Designing a minibinder against a DUF2258 domain-containing protein

How can a small helical protein grip a surface that mixes oily and charged side chains? That is the problem at this site on a DUF2258 domain-containing protein from Thermoprotei, where phenylalanines and an isoleucine lie among lysines, an arginine and acidic residues. All structures and binding effects here are computed estimates that experiments would have to confirm.

Target sequence: MAKARLRKVIGGYVTVTLPPENAIELIEKLRERLGRGGEDVEDALRIIRNFDTFYEFMRKKFKEFLYPKKSVSDMIKGNVIVDKVKLIKNGEKLVTIVFDRSVEDRVVEETIRDMGLDLVVEE

Starting binder, 71 residues: GIPLEEMTLEQLEELLEEMIRQSEKYRQFLEFFRDMIRHARRTNASPEERQAVQAAVIAAIEWYREQMAAQ

Predicted structure:
Amino acid sequence: MAKARLRKVIGGYVTVTLPPENAIELIEKLRERLGRGGEDVEDALRIIRNFDTFYEFMRKKFKEFLYPKKSVSDMIKGNVIVDKVKLIKNGEKLVTIVFDRSVEDRVVEETIRDMGLDLVVEE
Amino acid sequence: GIPLEEMTLEQLEELLEEMIRQSEKYRQFLEFFRDMIRHARRTNASPEERQAVQAAVIAAIEWYREQMAAQ
Repeated sequence: MAKARLRKVIGGYVTVTLPPENAIELIEKLRERLGRGGEDVEDALRIIRNFDTFYEFMRKKFKEFLYPKKSVSDMIKGNVIVDKVKLIKNGEKLVTIVFDRSVEDRVVEETIRDMGLDLVVEE
Repeated sequence: GIPLEEMTLEQLEELLEEMIRQSEKYRQFLEFFRDMIRHARRTNASPEERQAVQAAVIAAIEWYREQMAAQ
């Protein structure tokens, strides 16, 4: 059973670290459940689906986060799900998703649980 | 050609479009940055935001060229 490591940080942001395939599913399920997500979701999925290329670029250029595009319309409407992503490769591939401040930890936790993943809540 | 640092966002967008036509392997990577420029132009981004986009795009193009040179 794959692990999803959830962290709640001061400021109201929720982050989740999990394998790329599970990250894609999580984002897709949140888009469906919340009825939101626009260019931010499409860009986040593009990054994750092209993990190797983006990872090598980020590692070489010493970049920590990639920021999905967010339209002004989506920001005004409260339609953003994904704030930024981090790609990790330490023997296995992992993605850290930083969710927009408006995404509640409870909804993310329920979605992870419904995916059948091993939810690990960290501080 | 001209140095990347002297190119406008319009010129960088055209360069990326040309690179996208030439590379299937890096197409999604290049499109990510091309779309970043399109977004900044479409929204009339501030000079500071345009500069940040330019810097990100230049870094991506330099990295891409390094990959091509290593082949």

The binder presents its second and third helices to the target. Substitutions are always in the binder, and each candidate is made from and compared with the reference, the best design so far.

Problem: State whether Y26→H with E31→K is favourable or unfavourable for binding.

Solution: Strongly unfavourable, by prediction. In the reference, Y26 rests on the target's T53 and E31 grazes its R46. The candidate has no reliable placement on the target. A smaller ring may cover T53 poorly, and lysine may repel the arginine.

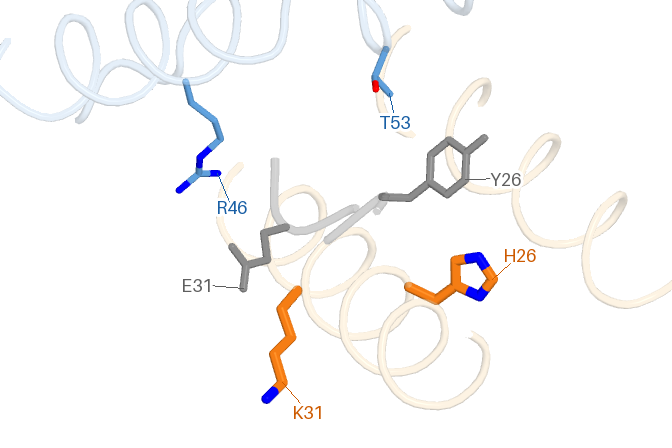
Y26→H and E31→K laid onto the reference pose, with old side chains in gray, new ones in orange and target R46 and T53 in blue. In every panel, a dashed line is a polar contact in that particular model; some don't hold up in repeat predictions, and the text doesn't count them.

Problem: Can you tell me whether H39→N with A60→L damages the interface?

Solution: Yes, predicted binding suffers badly. H39 lies against the target's K69 and hydrogen-bonds to its K70 backbone, while A60 touches its F57. How the candidate would dock is uncertain. Asparagine might fall short of that backbone, or leucine might crowd F57.

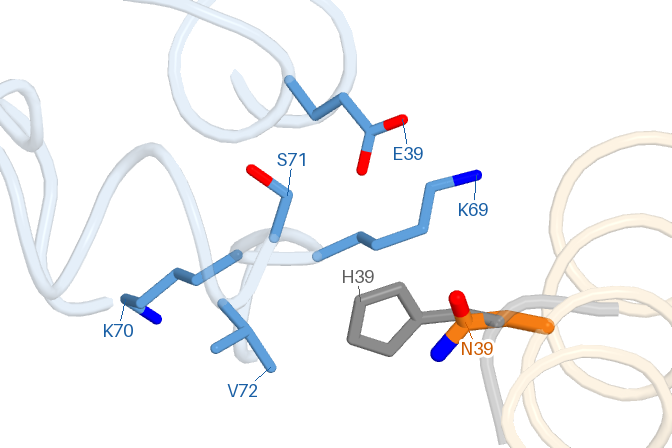
H39→N with target E39, K69, K70, S71 and V72.

Problem: Is it true that E31→I with W63→F would leave binding unaffected?

Solution: No, predicted binding rises, and this candidate becomes the reference. I31 packs against the target's R46, which glutamate only grazed, plausibly using the arginine's hydrocarbon stem. F63 keeps tryptophan's contacts with target E56, F57 and K60 but gives up T53. The binder's D35 also loses its salt bridge to R46. Either substitution could account for the net gain.

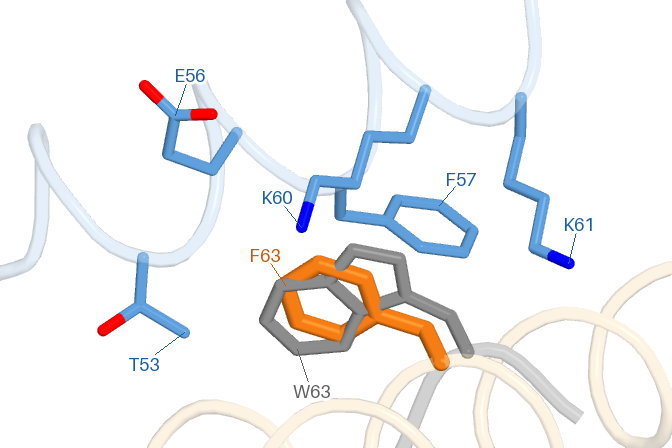
W63→F with target T53, E56, F57, K60 and K61.

Problem: Hypothetically, would F32→M with A59→R make the binder worse or better?

Solution: Much worse, in the model. F32 sits against the target's D43, I47 and F54, and A59 against its F57 and K61. No dependable complex emerges for the candidate. Methionine lacks the flat ring that seems to suit this patch, and arginine would bring bulk and positive charge next to a lysine.

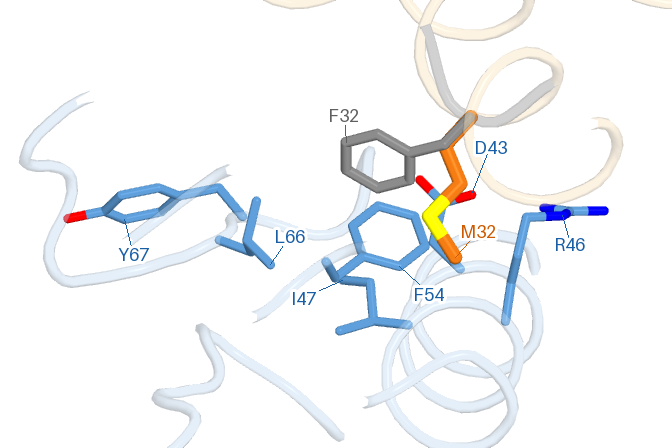
F32→M laid onto the reference pose, with target D43, R46, I47, F54, L66 and Y67.

Problem: Is F33→T with D35→Q favourable or unfavourable?

Solution: It is predicted to be very unfavourable. F33 meets the target's F57 and D35 leans on its K69, but the candidate's position is unresolved. Threonine is probably too small to replace an aromatic ring, and glutamine removes a negative charge beside the lysine.

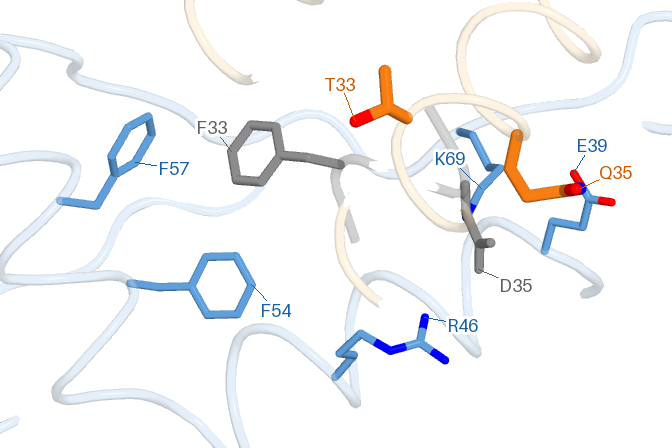
F33→T and D35→Q laid onto the reference pose, with target E39, R46, F54, F57 and K69.

Problem: Does Q28→Y with M36→Q damage the interface?

Solution: Yes, modelled binding falls sharply. Q28 hydrogen-bonds to the target's R46 and packs against both R46 and N50; tyrosine keeps only the R46 packing. Q36 gains a hydrogen bond to the target's Y67 backbone, where methionine merely brushed K69. The losses at binder position 28 may outweigh that gain.

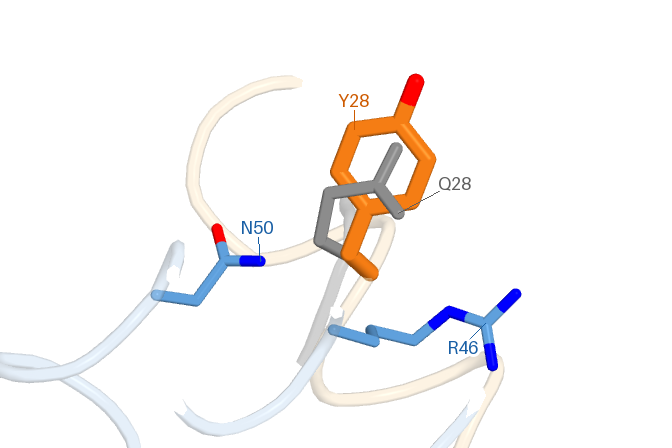
Q28→Y with target R46 and N50.

Problem: Would Q28→T with F29→M leave binding unaffected?

Solution: No, a steep drop is expected. T28 still touches the target's R46 and N50 but loses the hydrogen bond, perhaps through shorter reach. M29 keeps target F54 and F57 but releases T53. The binder's I31 also leaves R46, and a new contact between its F63 and the target's K61 apparently cannot compensate.

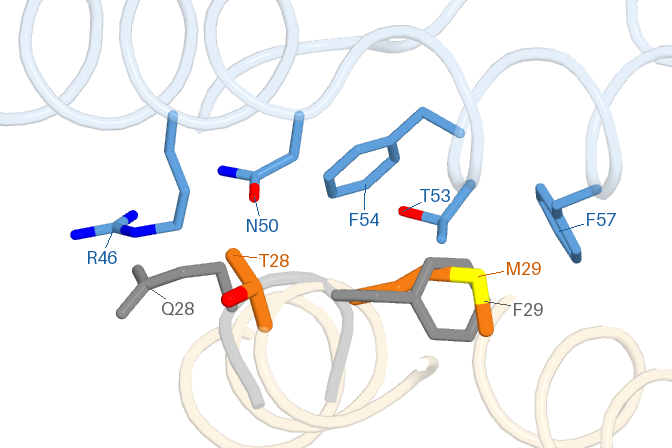
Q28→T and F29→M with target R46, N50, T53, F54 and F57.

Problem: Would F33→L with E62→Y make the binder worse or better?

Solution: Far worse, as computed. The reference sets F33 against the target's F57 and pairs E62 with its K61 in a salt bridge. The candidate settles into no trustworthy arrangement. Leucine stays hydrophobic but may fit F57 less well, and uncharged tyrosine cannot form the bridge.

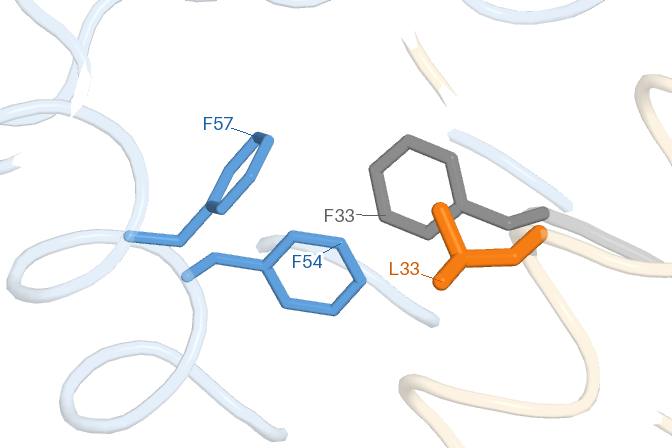
F33→L laid onto the reference pose, with target F54 and F57.

Problem: State whether Y26→W with Q28→M helps or harms binding.

Solution: The predicted harm is large. Y26 covers the target's T53, and Q28 engages its R46 and N50. The new contacts are too uncertain to describe, but tryptophan may fit poorly over T53, and methionine is ill suited to the hydrogen bond that glutamine makes.

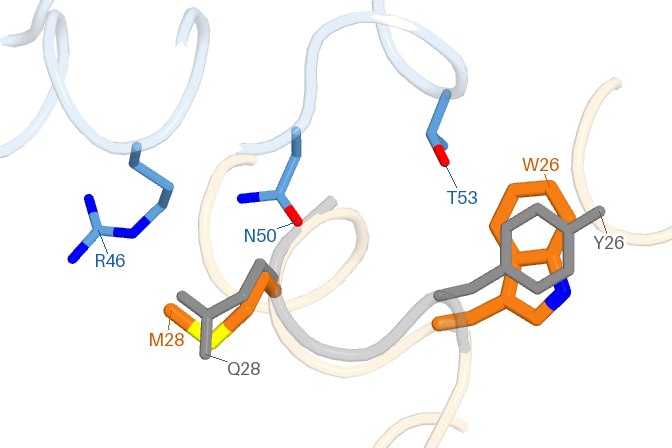
Q28→M and Y26→W with target R46, N50 and T53.

Problem: Can you tell me whether I31→M with F32→L damages the interface?

Solution: Yes, severely, the model suggests. M31 only skims the target's R46, where isoleucine packed. L32 retains target I47 and F54 but loses D43. The binder's D35 regains its bridge to R46, while its H39 loses the bond to the target's K70 backbone. Both replacements are hydrophobic, so shape probably matters too.

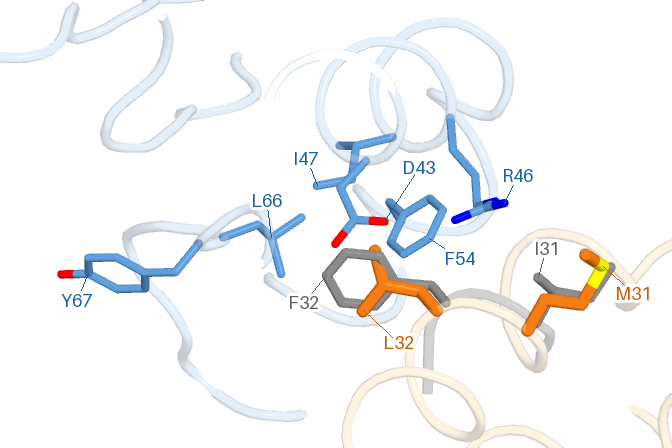
F32→L and I31→M with target D43, R46, I47, F54, L66 and Y67.

Problem: Is it true that H39→Q with A59→D would leave binding unaffected?

Solution: No, computed binding improves, making this the new reference. Q39 preserves the packing on the target's K69 and the bond to its K70 backbone, though it drops S71. D59 keeps alanine's contacts with target F57 and K61 and adds a salt bridge to K63. That bridge is a plausible source of the gain, although the substitutions are not separated. The binder's D35 now lies near the target's like-charged D43.

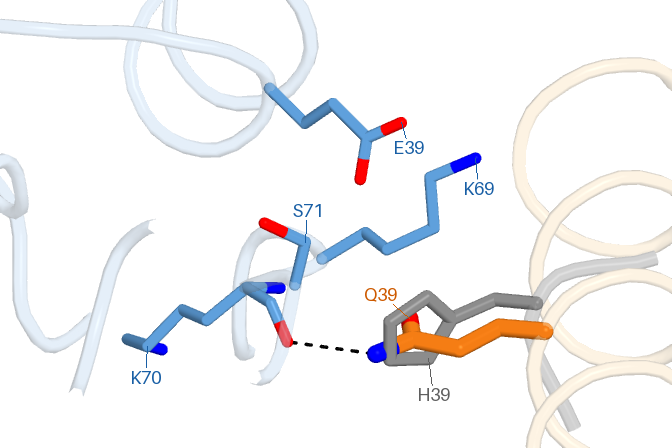
H39→Q with target E39, K69, K70 and S71.

Problem: Hypothetically, would E14→D with E24→P make the binder worse or better?

Solution: Neither; predicted binding is about the same, and the reference stays. Position 14 in the first helix and position 24 in the second make no lasting target contact before or after. Proline often disrupts helices, yet seems tolerated here.

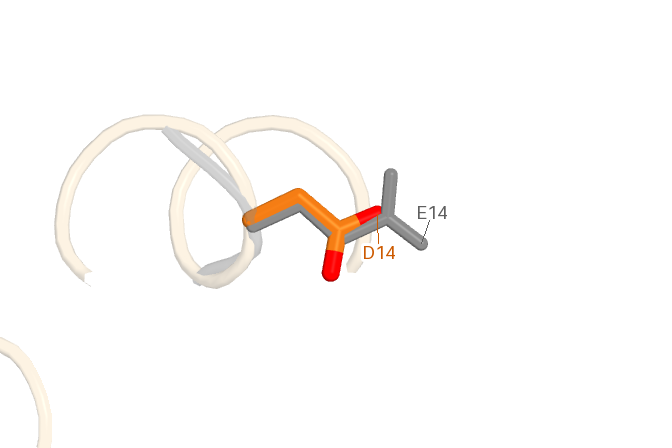
E14→D, with no target residue near enough to draw.

Problem: Is L12→R with M36→Q favourable or unfavourable?

Solution: Heavily unfavourable, according to the prediction. M36 has no steady target contact in this reference, whereas Q36 hydrogen-bonds to the target's D43 and Y67 backbone. Neither L12 nor R12 engages the target, so the contacts do not explain the loss. Arginine might disturb the packing of the binder's own first helix.

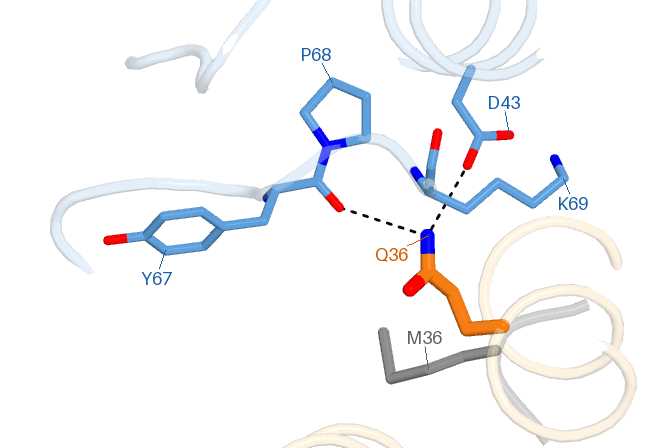
M36→Q with target D43, Y67, P68 and K69.

Problem: Does D35→E with A60→F damage the interface?

Solution: Yes, a major loss is predicted. D35 touches the target's K69 and sits near its D43, while A60 just brushes its F57. The candidate's binding mode is unclear. Glutamate retains the charge that may repel D43, and phenylalanine, like leucine earlier, may be too bulky at binder position 60.

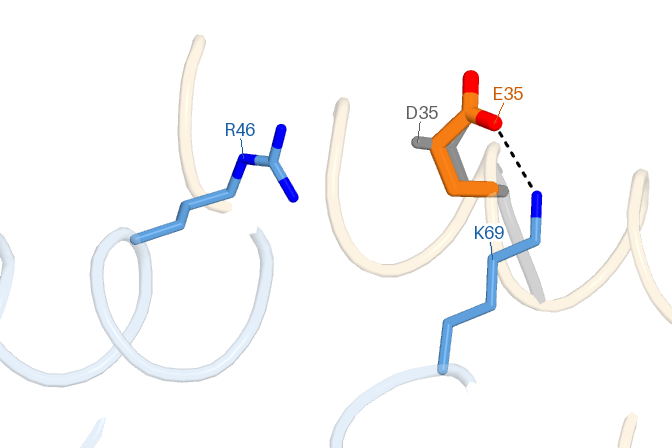
D35→E with target R46 and K69.

Problem: Would M36→Q with P47→E leave binding unaffected?

Solution: Yes, it is essentially unaffected in the model, and the reference is kept. Q36 adds only faint contacts with the target's D43, Y67, P68 and K69. Position 47, in the binder's third helix, stays out of the interface. Since Q36 is tolerated here, its earlier partners, Q28→Y and L12→R, are the likelier causes of those losses.

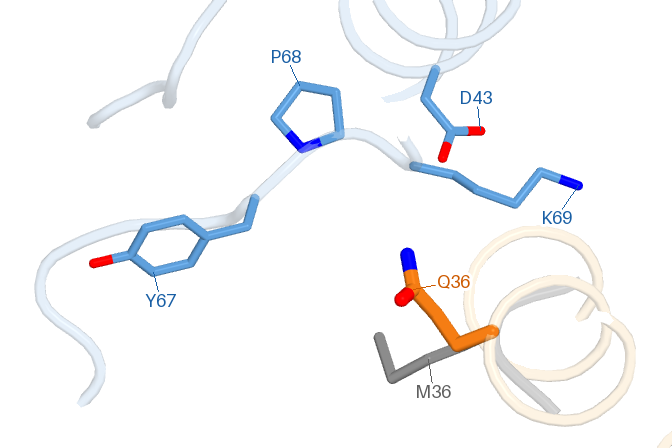
M36→Q with target D43, Y67, P68 and K69.

Problem: Would F33→W with F63→V make the binder worse or better?

Solution: Much worse, by prediction. Both phenylalanines contact the target's F57, and F63 also covers its E56 and K60. No credible docking is found for the candidate. Tryptophan may overfill one space while valine underfills the other.

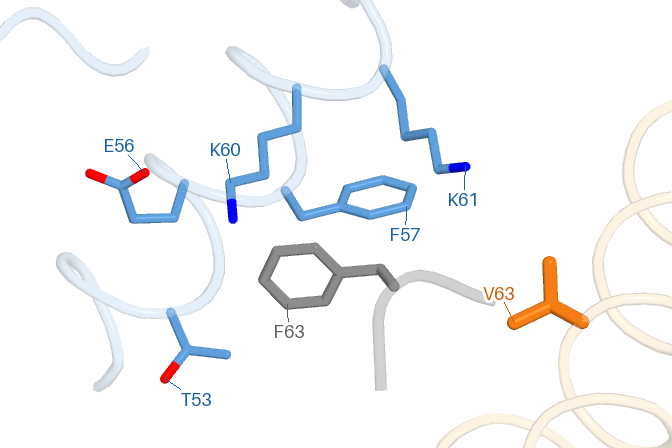
F63→V laid onto the reference pose, with target T53, E56, F57, K60 and K61.

The best design overall carries E31→I, H39→Q, A59→D and W63→F. It is predicted to bind far better than the starting binder, with a confidently modelled interface.

Final sequence: GIPLEEMTLEQLEELLEEMIRQSEKYRQFLIFFRDMIRQARRTNASPEERQAVQAAVIDAIEFYREQMAAQ

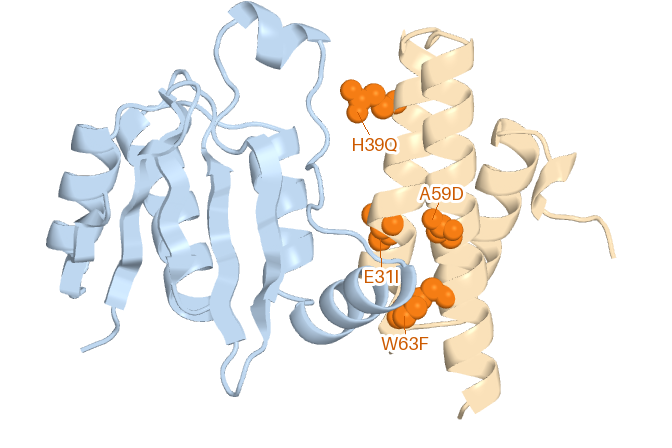
The final complex, with the target in pale blue, the binder in pale orange and side chains that differ from the start as orange spheres.

What does this target want from a binder? The predictions favor an aromatic centre: binder F29, F33 and F63 around the target's F57, F32 against its D43, I47, F54, L66 and Y67, and Y26 on its T53. At the target's R46, they favor a hydrogen-bonding glutamine at binder position 28 and a branched hydrophobic isoleucine at 31. Along the lysine-rich edge, they favor acidic D59 and E62 pairing with target K63 and K61, and Q39 reaching the target's K70 backbone.

The same predictions argue against swapping those aromatics for non-aromatic side chains, losing the hydrogen bond from binder position 28, adding bulk at 60, or placing positive charge at 31 or 59. Arginine at 12 is also suspect, though it does not engage the target. Because the substitutions all come in pairs, each preference for a single position remains an inference.